# An arginine loop and its neighbouring helix in a Shewanella DUF3718 protein

An arginine marks this site on the DUF3718 domain-containing protein from Shewanella. It sits in a loop beside a largely nonpolar helix face, offering a positive tip and a long aliphatic stem. All structures and outcomes described here are computed, and none is measured.

Target sequence: MKKVMTLTVLIFTSLAFNATAAMDPNIEQTLIKVCKTAMSDNIYKFNKTMMENKINKRRIFPRLVCNGESFHEFAISNGANRIAKKIAPFVKGETSITDLVMNNTSPKVLPVTF

Starting minibinder: MSEIEKFLEKKKIYYRKVKATDKDGKTYIGYLISNSGKNPKYKDYTPKEMFKIAKEIEKNFKKYKKYNIYPFVYFDKNGNPYLGYAVLPLEQ

Here is the predicted structure of the unmutated complex.
């Protein structure tokens, strides 16, 4: 008589616009995950995060900062030697390391080293 | 007042001036956009809002062709993550 469950077929229109979005809405949480893997040298989690999110190593690793250090330096200072070695080729061409120092009186101002 | 400072002030975007140092020891004045600076409740902006701010800065990129934008992740002493953006001058 009456159907207990109704399934609606969704018609999707594929207006495929092949725009390379540099700003994926999930990129922020992905970058947090990447930094976090270097805190414990979690090479498995690092590789998985890179593959699942299609992270371009050449774009990200010259620019990503974790706790005031470039990602490479952050990995080294945390003893994440496997991760540091894996990403070292992607930062060799970088010509500058930038240190961020906050100028306000915040008690949690951290120095930044790139 | 720099062009980037005028833009940030006009848009009411909170920022802090920072001193950045490259590997050659050269220093620059840059701008850190993050959640709250006074007593950072580092989540005053949602991730979506931070993304929108980054897009606004990029949209004006040709006005400020002398700056790079760097994703910045900070972990507090309790391990809580915060995201921001550092706007640093291009090296000449």
């Amino acid at each position: 008589m009456k159907k207990v469950m109704t399934l609606t077929v969704l018609i999707f229109t594929s207006l495929a616009f092949n725009a390379t979005a540099a700003m994926d809405p999930n990129i922020e949480q992905t970058l947090i995950k990447v930094c976090k893997t270097a805190m414990s040298d979690n090479i498995y989690k690092f590789n998985k995060t890179m593959m699942e999110n299609k992270i371009n190593k050449r774009r990200i690793f010259p620019r990503l900062v974790c706790n005031g250090e470039s990602f490479h330096e952050f990995a080294i200072s945390n003893g994440a030697n496997r991760i540091a070695k894996k990403i070292a080729p992607f930062v060799k061409g970088e010509t500058s390391i930038t240190d961020l120092v906050m100028n306000n009186t915040s008690p949690k101002v951290l120095p930044v080293t790139f | 007042m720099s062009e980037i400072e005028k833009f940030l002030e006009k848009k009411k975007i909170y920022y802090r001036k920072v001193k950045a140092t490259d590997k050659d020891g050269k220093t620059y004045i840059g701008y850190l956009i993050s959640n709250s600076g006074k007593n950072p409740k580092y989540k005053d902006y949602t991730p979506k809002e931070m993304f929108k701010i980054a897009k606004e800065i990029e949209k004006n990129f040709k006005k400020y062709k002398k700056y790079n934008i760097y994703p910045f992740v900070y972990f507090d002493k309790n391990g809580n993550p915060y995201l921001g953006y550092a706007v640093l001058p291009l090296e000449q």

The binder's third strand pairs with the target loop that runs from this arginine, Arg63, to Asn67. Its first strand pairs with target Asp99 and Val101. Each round alters the working design, the best so far, which is initially the starting binder.

## The first strand and its neighbours

Round 1 makes p.Tyr14Phe in a binder loop with no steady target contact. The predicted binding outlook is neutral. The pose shifts, but phenylalanine finds no partner either, so the hydroxyl appears to matter little.

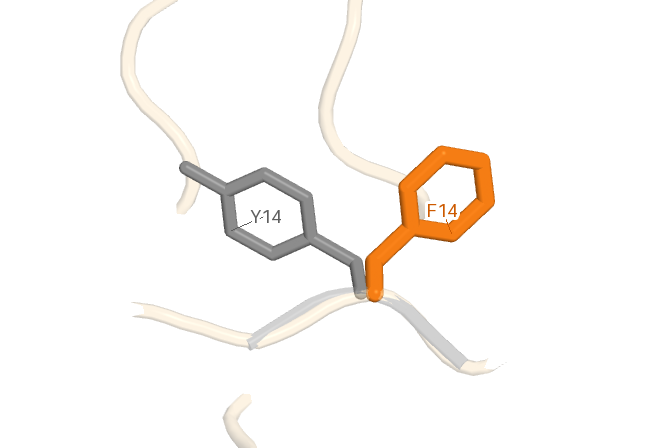
The p.Tyr14Phe change has no target residue near enough to draw; close-ups show old side chains in gray, new ones in orange and target residues in blue. Throughout, dashed lines are the polar contacts of just the one model drawn; the text goes by what most predictions agree on, which may be fewer bonds.

In round 2, p.Lys19Leu replaces a first-strand lysine whose backbone hydrogen-bonds to that of target Val101. The variant shows a predicted loss of affinity. Leucine pairs with and rests against target Thr98, while binder Thr21 pairs with target Ser96. The strand has slipped register, apparently into a poorer arrangement.

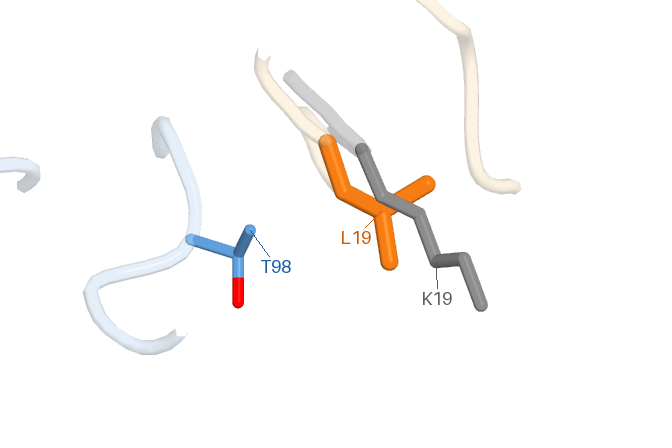
The p.Lys19Leu change with target Thr98.

Round 3 brings p.Ala86Glu to the fourth strand, where alanine grazes target Leu100. The predicted effect on binding is strongly negative. No reliable pose emerges; a larger, charged group probably fits badly in these nonpolar surroundings.

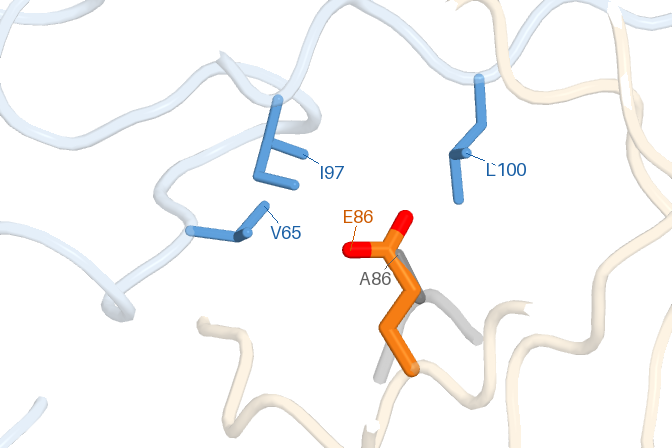
The p.Ala86Glu change with target Val65, Ile97 and Leu100.

Round 4 returns to the lysine paired with target Val101, using p.Lys19Val. So changed, the binder is expected to bind far less strongly, and it cannot be placed with confidence. Both nonpolar replacements fare poorly, though a backbone contact alone does not explain why lysine is preferred.

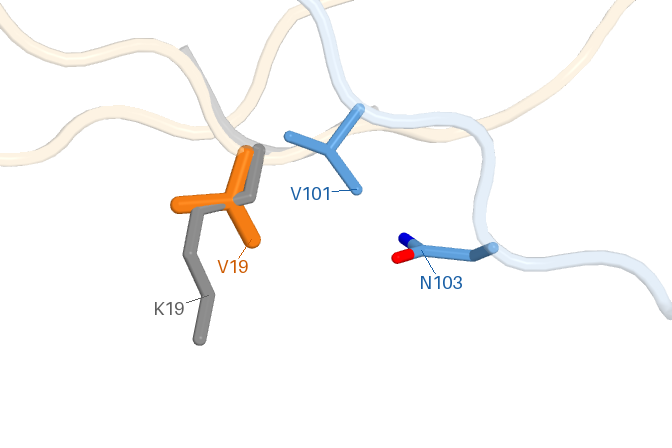
The p.Lys19Val change with target Val101 and Asn103.

## Along the target loop and across the sheet

Round 5 makes p.Tyr70Glu, replacing a third-strand ring that lies against target Arg63. The variant's interface is predicted to bind worse. Its pose is uncertain, and opposite charge seems not to make up for the lost aromatic surface.

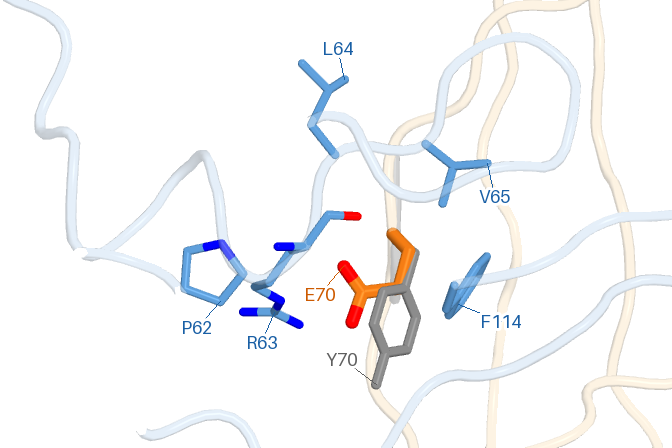
The p.Tyr70Glu change with target Pro62, Arg63, Leu64 and Val65.

In round 6, p.Phe72Tyr adds a hydroxyl to a ring resting on target Val65. The predicted outlook is positive, and this becomes the working design. In a shifted pose, tyrosine keeps Val65 and also reaches target Gly68 and Leu100. The broader coverage plausibly accounts for the gain.

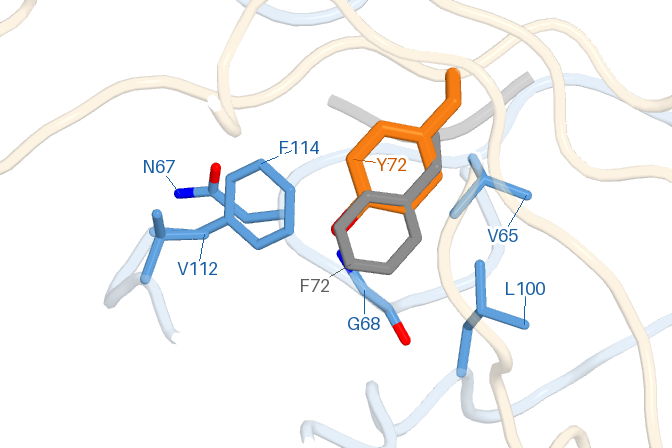
The p.Phe72Tyr change with target Val65, Asn67, Gly68 and Leu100.

Round 7 combines p.Lys17Phe + p.Ala20Pro + p.Tyr42Ala. Binder Lys17 brushes target Asn103, Ser106 and Val109, Ala20 sits against target Ile97, and Tyr42 grazes target Lys108. Predicted affinity falls. Phe17 only skims target Leu100 and Leu110, Pro20 skims target Thr95 through Ile97, and Ala42 has no steady partner. Proline lacks the amide hydrogen used in strand pairing, but the loss cannot be assigned to any single change.

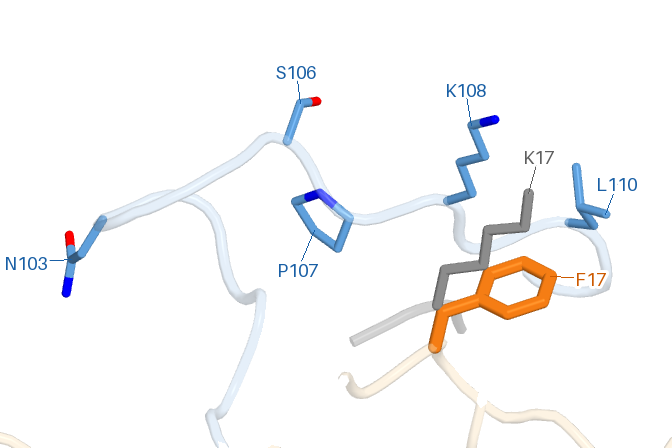
The p.Lys17Phe change with target Asn103, Ser106, Lys108 and Leu110.

Round 8 makes p.Phe75Tyr. This third-strand phenylalanine nestles against target Ile32, Cys35, Lys36, Met39 and Asn67, and its backbone hydrogen-bonds to Asn67. The modelled effect on binding is strongly negative. The binder moves, leaving tyrosine in only glancing contact with target Ile32 and Leu110. This snug, mostly nonpolar site probably cannot accommodate a hydroxyl.

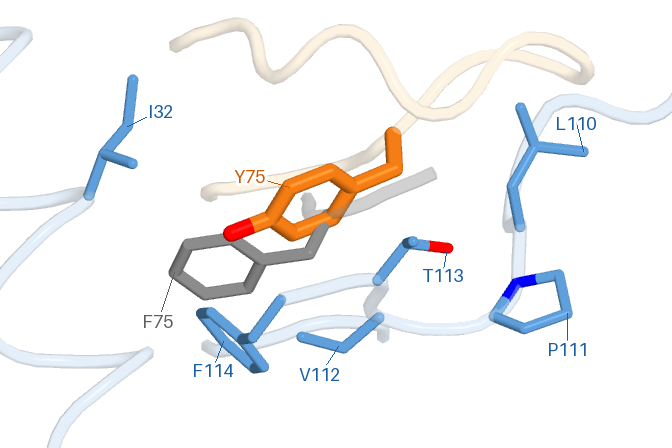
The p.Phe75Tyr change with target Ile32 and Leu110 through Phe114.

In round 9, p.Val73Glu replaces a valine that contacts target Leu31, Ile32 and Cys35 while pairing with the backbone of target Val65 and Asn67. The binder is predicted to bind far less strongly. No dependable pose remains, most likely because burying a carboxylate against this helix face is costly.

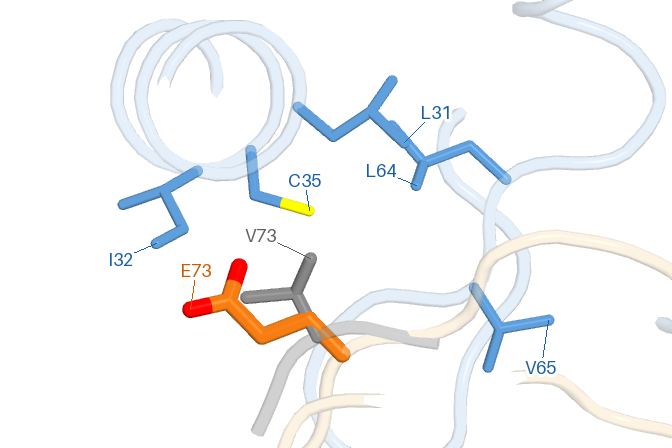
The p.Val73Glu change with target Leu31, Ile32, Cys35, Leu64 and Val65.

Round 10 applies p.Asn68Asp to a third-strand residue hydrogen-bonded to target Arg63. The interface is expected to bind about as well as before, and the working design stands. The pose shifts and aspartate forms a salt bridge with Arg63, apparently an even trade once the cost of shedding water is paid.

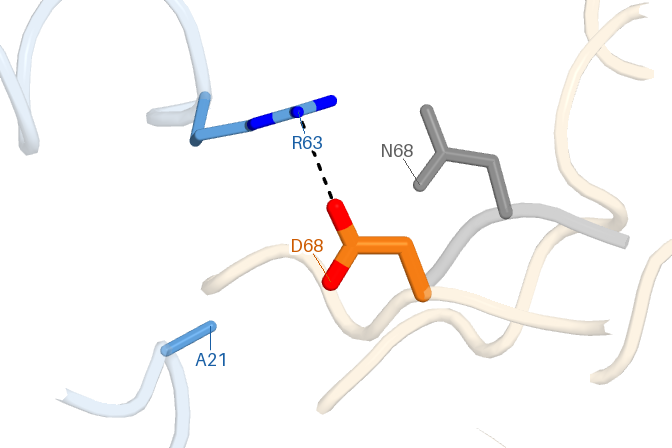
The p.Asn68Asp change with target Ala21 and Arg63.

Round 11 makes p.Tyr70Asp, where the ring now lies against target Arg63 and Ile97. The predicted outlook is negative. Aspartate touches Arg63 and forms a salt bridge with it, but loses Ile97, and binder Tyr85 gives up a hydrogen bond to the backbone of target Met23. As with glutamate, charge seems a poor substitute for the ring.

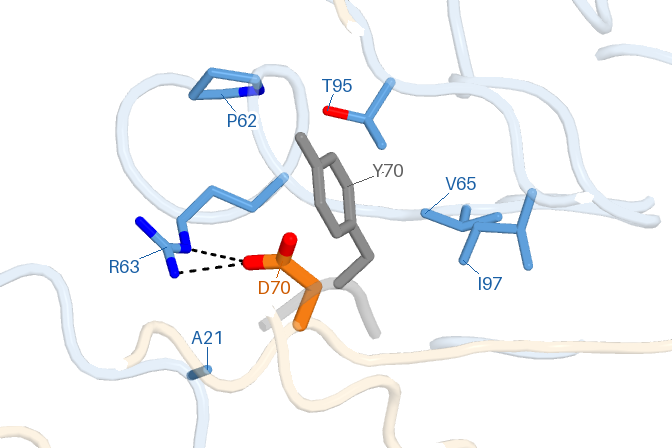
The p.Tyr70Asp change with target Pro62, Arg63, Val65 and Ile97.

## The flanking loop and helix

In round 12, p.Ser34Lys alters a binder loop residue with no steady target contact. Predicted affinity drops. Lysine merely brushes target Phe114, while in the shifted pose binder Phe75 loses target Ile32 and binder Ala54 loses target Ala22. The cost may therefore be indirect.

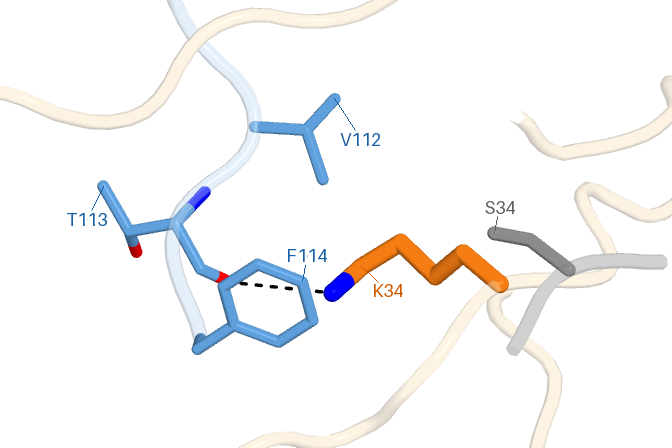
The p.Ser34Lys change with target Val112, Thr113 and Phe114.

Round 13 makes p.Phe51Lys in the binder's second helix, which meets target Met23 and Asp24 through this ring. The computed effect on binding is negative. Lysine makes no steady contact despite the nearby aspartate, and binder Ala54, Pro71 and Tyr85 lose their contacts with target Ala22 or Met23. The ring probably helps seat this flank.

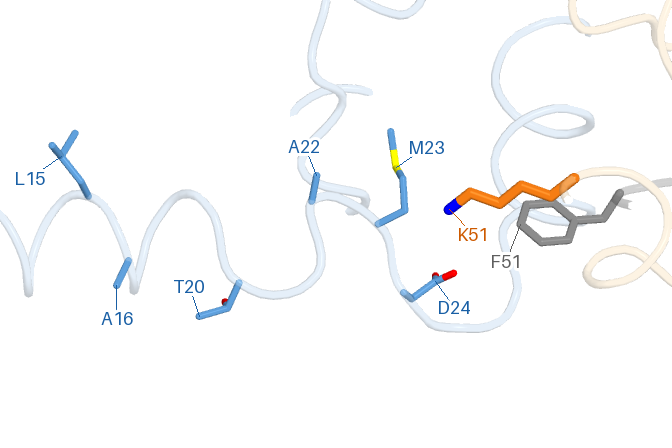
The p.Phe51Lys change with target Ala22, Met23 and Asp24.

Round 14 brings p.Pro47Glu to the same helix, where proline lightly touches target Pro25 and Glu28. The binder is expected to bind less strongly. The pose shifts and the new glutamate lies close to target Glu28, which suggests repulsion between like charges.

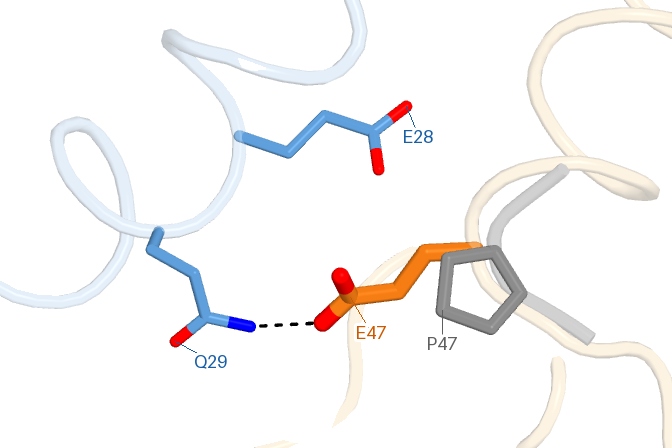
The p.Pro47Glu change with target Glu28 and Gln29.

Round 15 joins p.Lys17Asn + p.Val18Asn + p.Phe51Lys. Binder Lys17 brushes target Asn103, Ser106 and Val109, Val18 rests on target Leu100 and Met102, and Phe51 on target Met23 and Asp24. The interface is predicted to bind far worse. Asn17 skims target Leu100 and Val101, Asn18 meets target Asp99, and Lys51 touches Met23. The drop exceeds that of p.Phe51Lys alone, so the asparagines probably add to it, perhaps by giving up nonpolar packing.

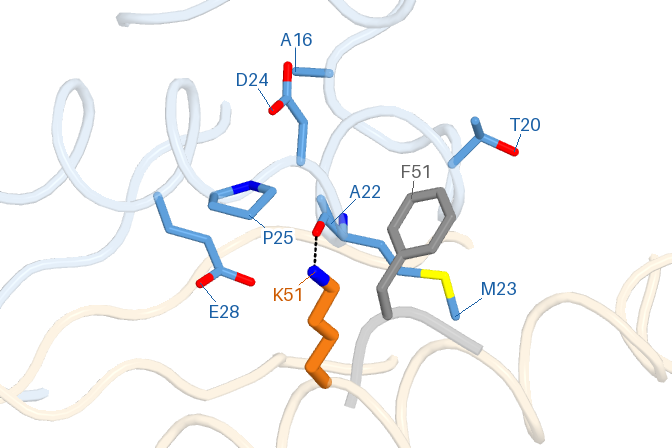
The p.Phe51Lys change with target Ala22, Met23, Asp24 and Glu28.

## The margins of the sheet

In round 16, p.Pro81Gly removes a fourth-strand ring that presses on target Ile32. The predicted outlook is strongly positive, and the variant becomes the working design. Glycine hardly touches Ile32, but binder Leu83 gains contact with target Ile27 and a backbone hydrogen bond to target Glu28. Some contacts with target Ala22 through Asp24 are lost. A smaller, more flexible residue may let the strand settle better against the helix.

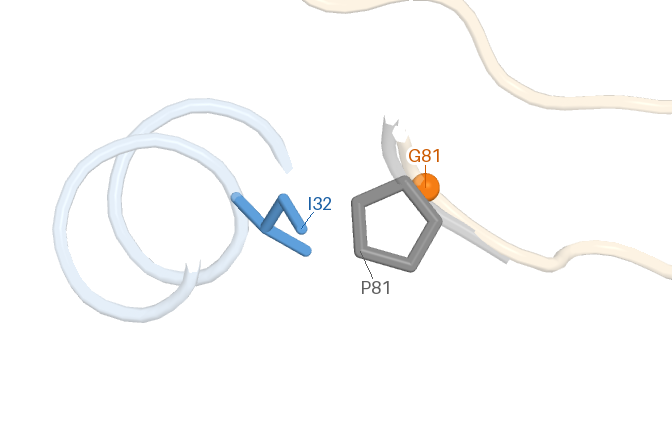
The p.Pro81Gly change with target Ile32.

Round 17 combines p.Asp22Tyr + p.Asp24Asn + p.Leu90Glu, at one first-strand and two loop positions of the binder, none in steady contact with the target. Predicted affinity rises, and all three changes are carried forward. Tyr22 rests on target Thr95, Asn24 and Glu90 remain without partners, and binder Asn68 loses its hydrogen bond to target Arg63. The new aromatic contact may help, but no variant tests it alone.

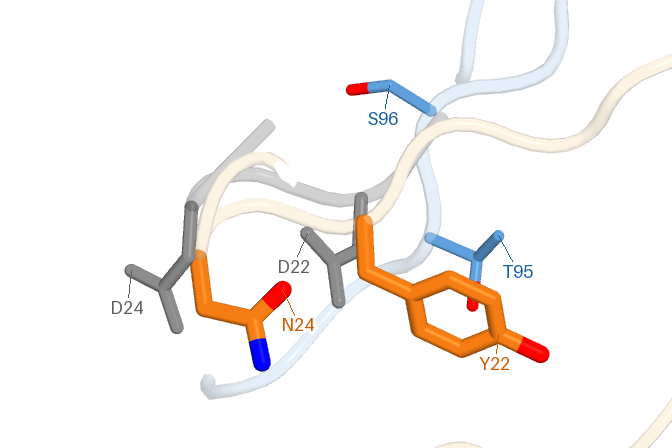
The p.Asp22Tyr + p.Asp24Asn changes with target Thr95 and Ser96.

Round 18 makes p.Asn68Glu, where asparagine now simply lies against target Arg63. The predicted effect on binding is negative, so the working design stands. Glutamate forms a salt bridge with Arg63 in a shifted pose. As with aspartate, the ion pair brings no gain, and the contacts do not explain the further loss.

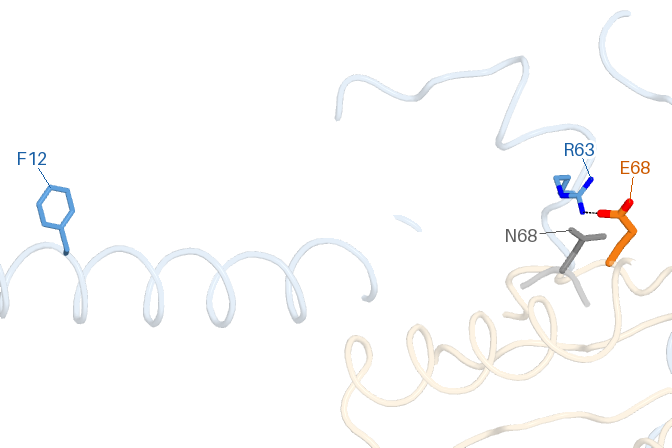
The p.Asn68Glu change with target Phe12 and Arg63.

## What the site favors

The best design overall is that of round 17, carrying p.Asp22Tyr + p.Asp24Asn + p.Phe72Tyr + p.Pro81Gly + p.Leu90Glu. It is predicted to bind far better than the starting binder, with a confidently modelled interface.

Final sequence: MSEIEKFLEKKKIYYRKVKATYKNGKTYIGYLISNSGKNPKYKDYTPKEMFKIAKEIEKNFKKYKKYNIYPYVYFDKNGNGYLGYAVLPEEQ

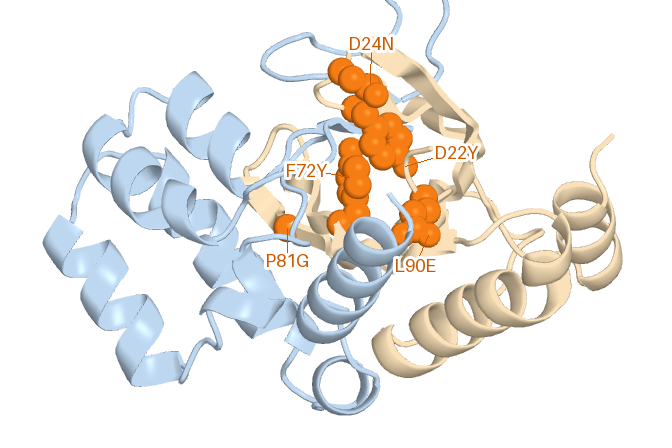
The final complex, with the target in pale blue, the binder in pale orange and side chains that differ from the start as orange spheres.

The predictions favor a binder strand paired with the backbone of target Val65 and Asn67, presenting nonpolar side chains to the adjoining helix. Binder Val73 covers target Leu31, Ile32 and Cys35, and Phe75 extends that cover to target Lys36 and Met39. Tyrosine suits binder position 70, against target Arg63, and position 72, where in the final model it hydrogen-bonds to the backbone of target Gly68.

Around this core, the models prefer glycine at binder position 81, with Leu83 against target Ile27, Glu28 and Leu31. They also favor keeping binder Lys19, a small Ala86 and an aromatic Phe51, and they welcome Tyr22 at least alongside its companion changes.

They disfavor a hydroxyl on binder Phe75, charge at binder positions 34, 51, 73 or 86, and an acid facing target Glu28. Even target Arg63 offers no predicted reward for acidic partners at binder positions 68 or 70, and appears better served by an aromatic ring.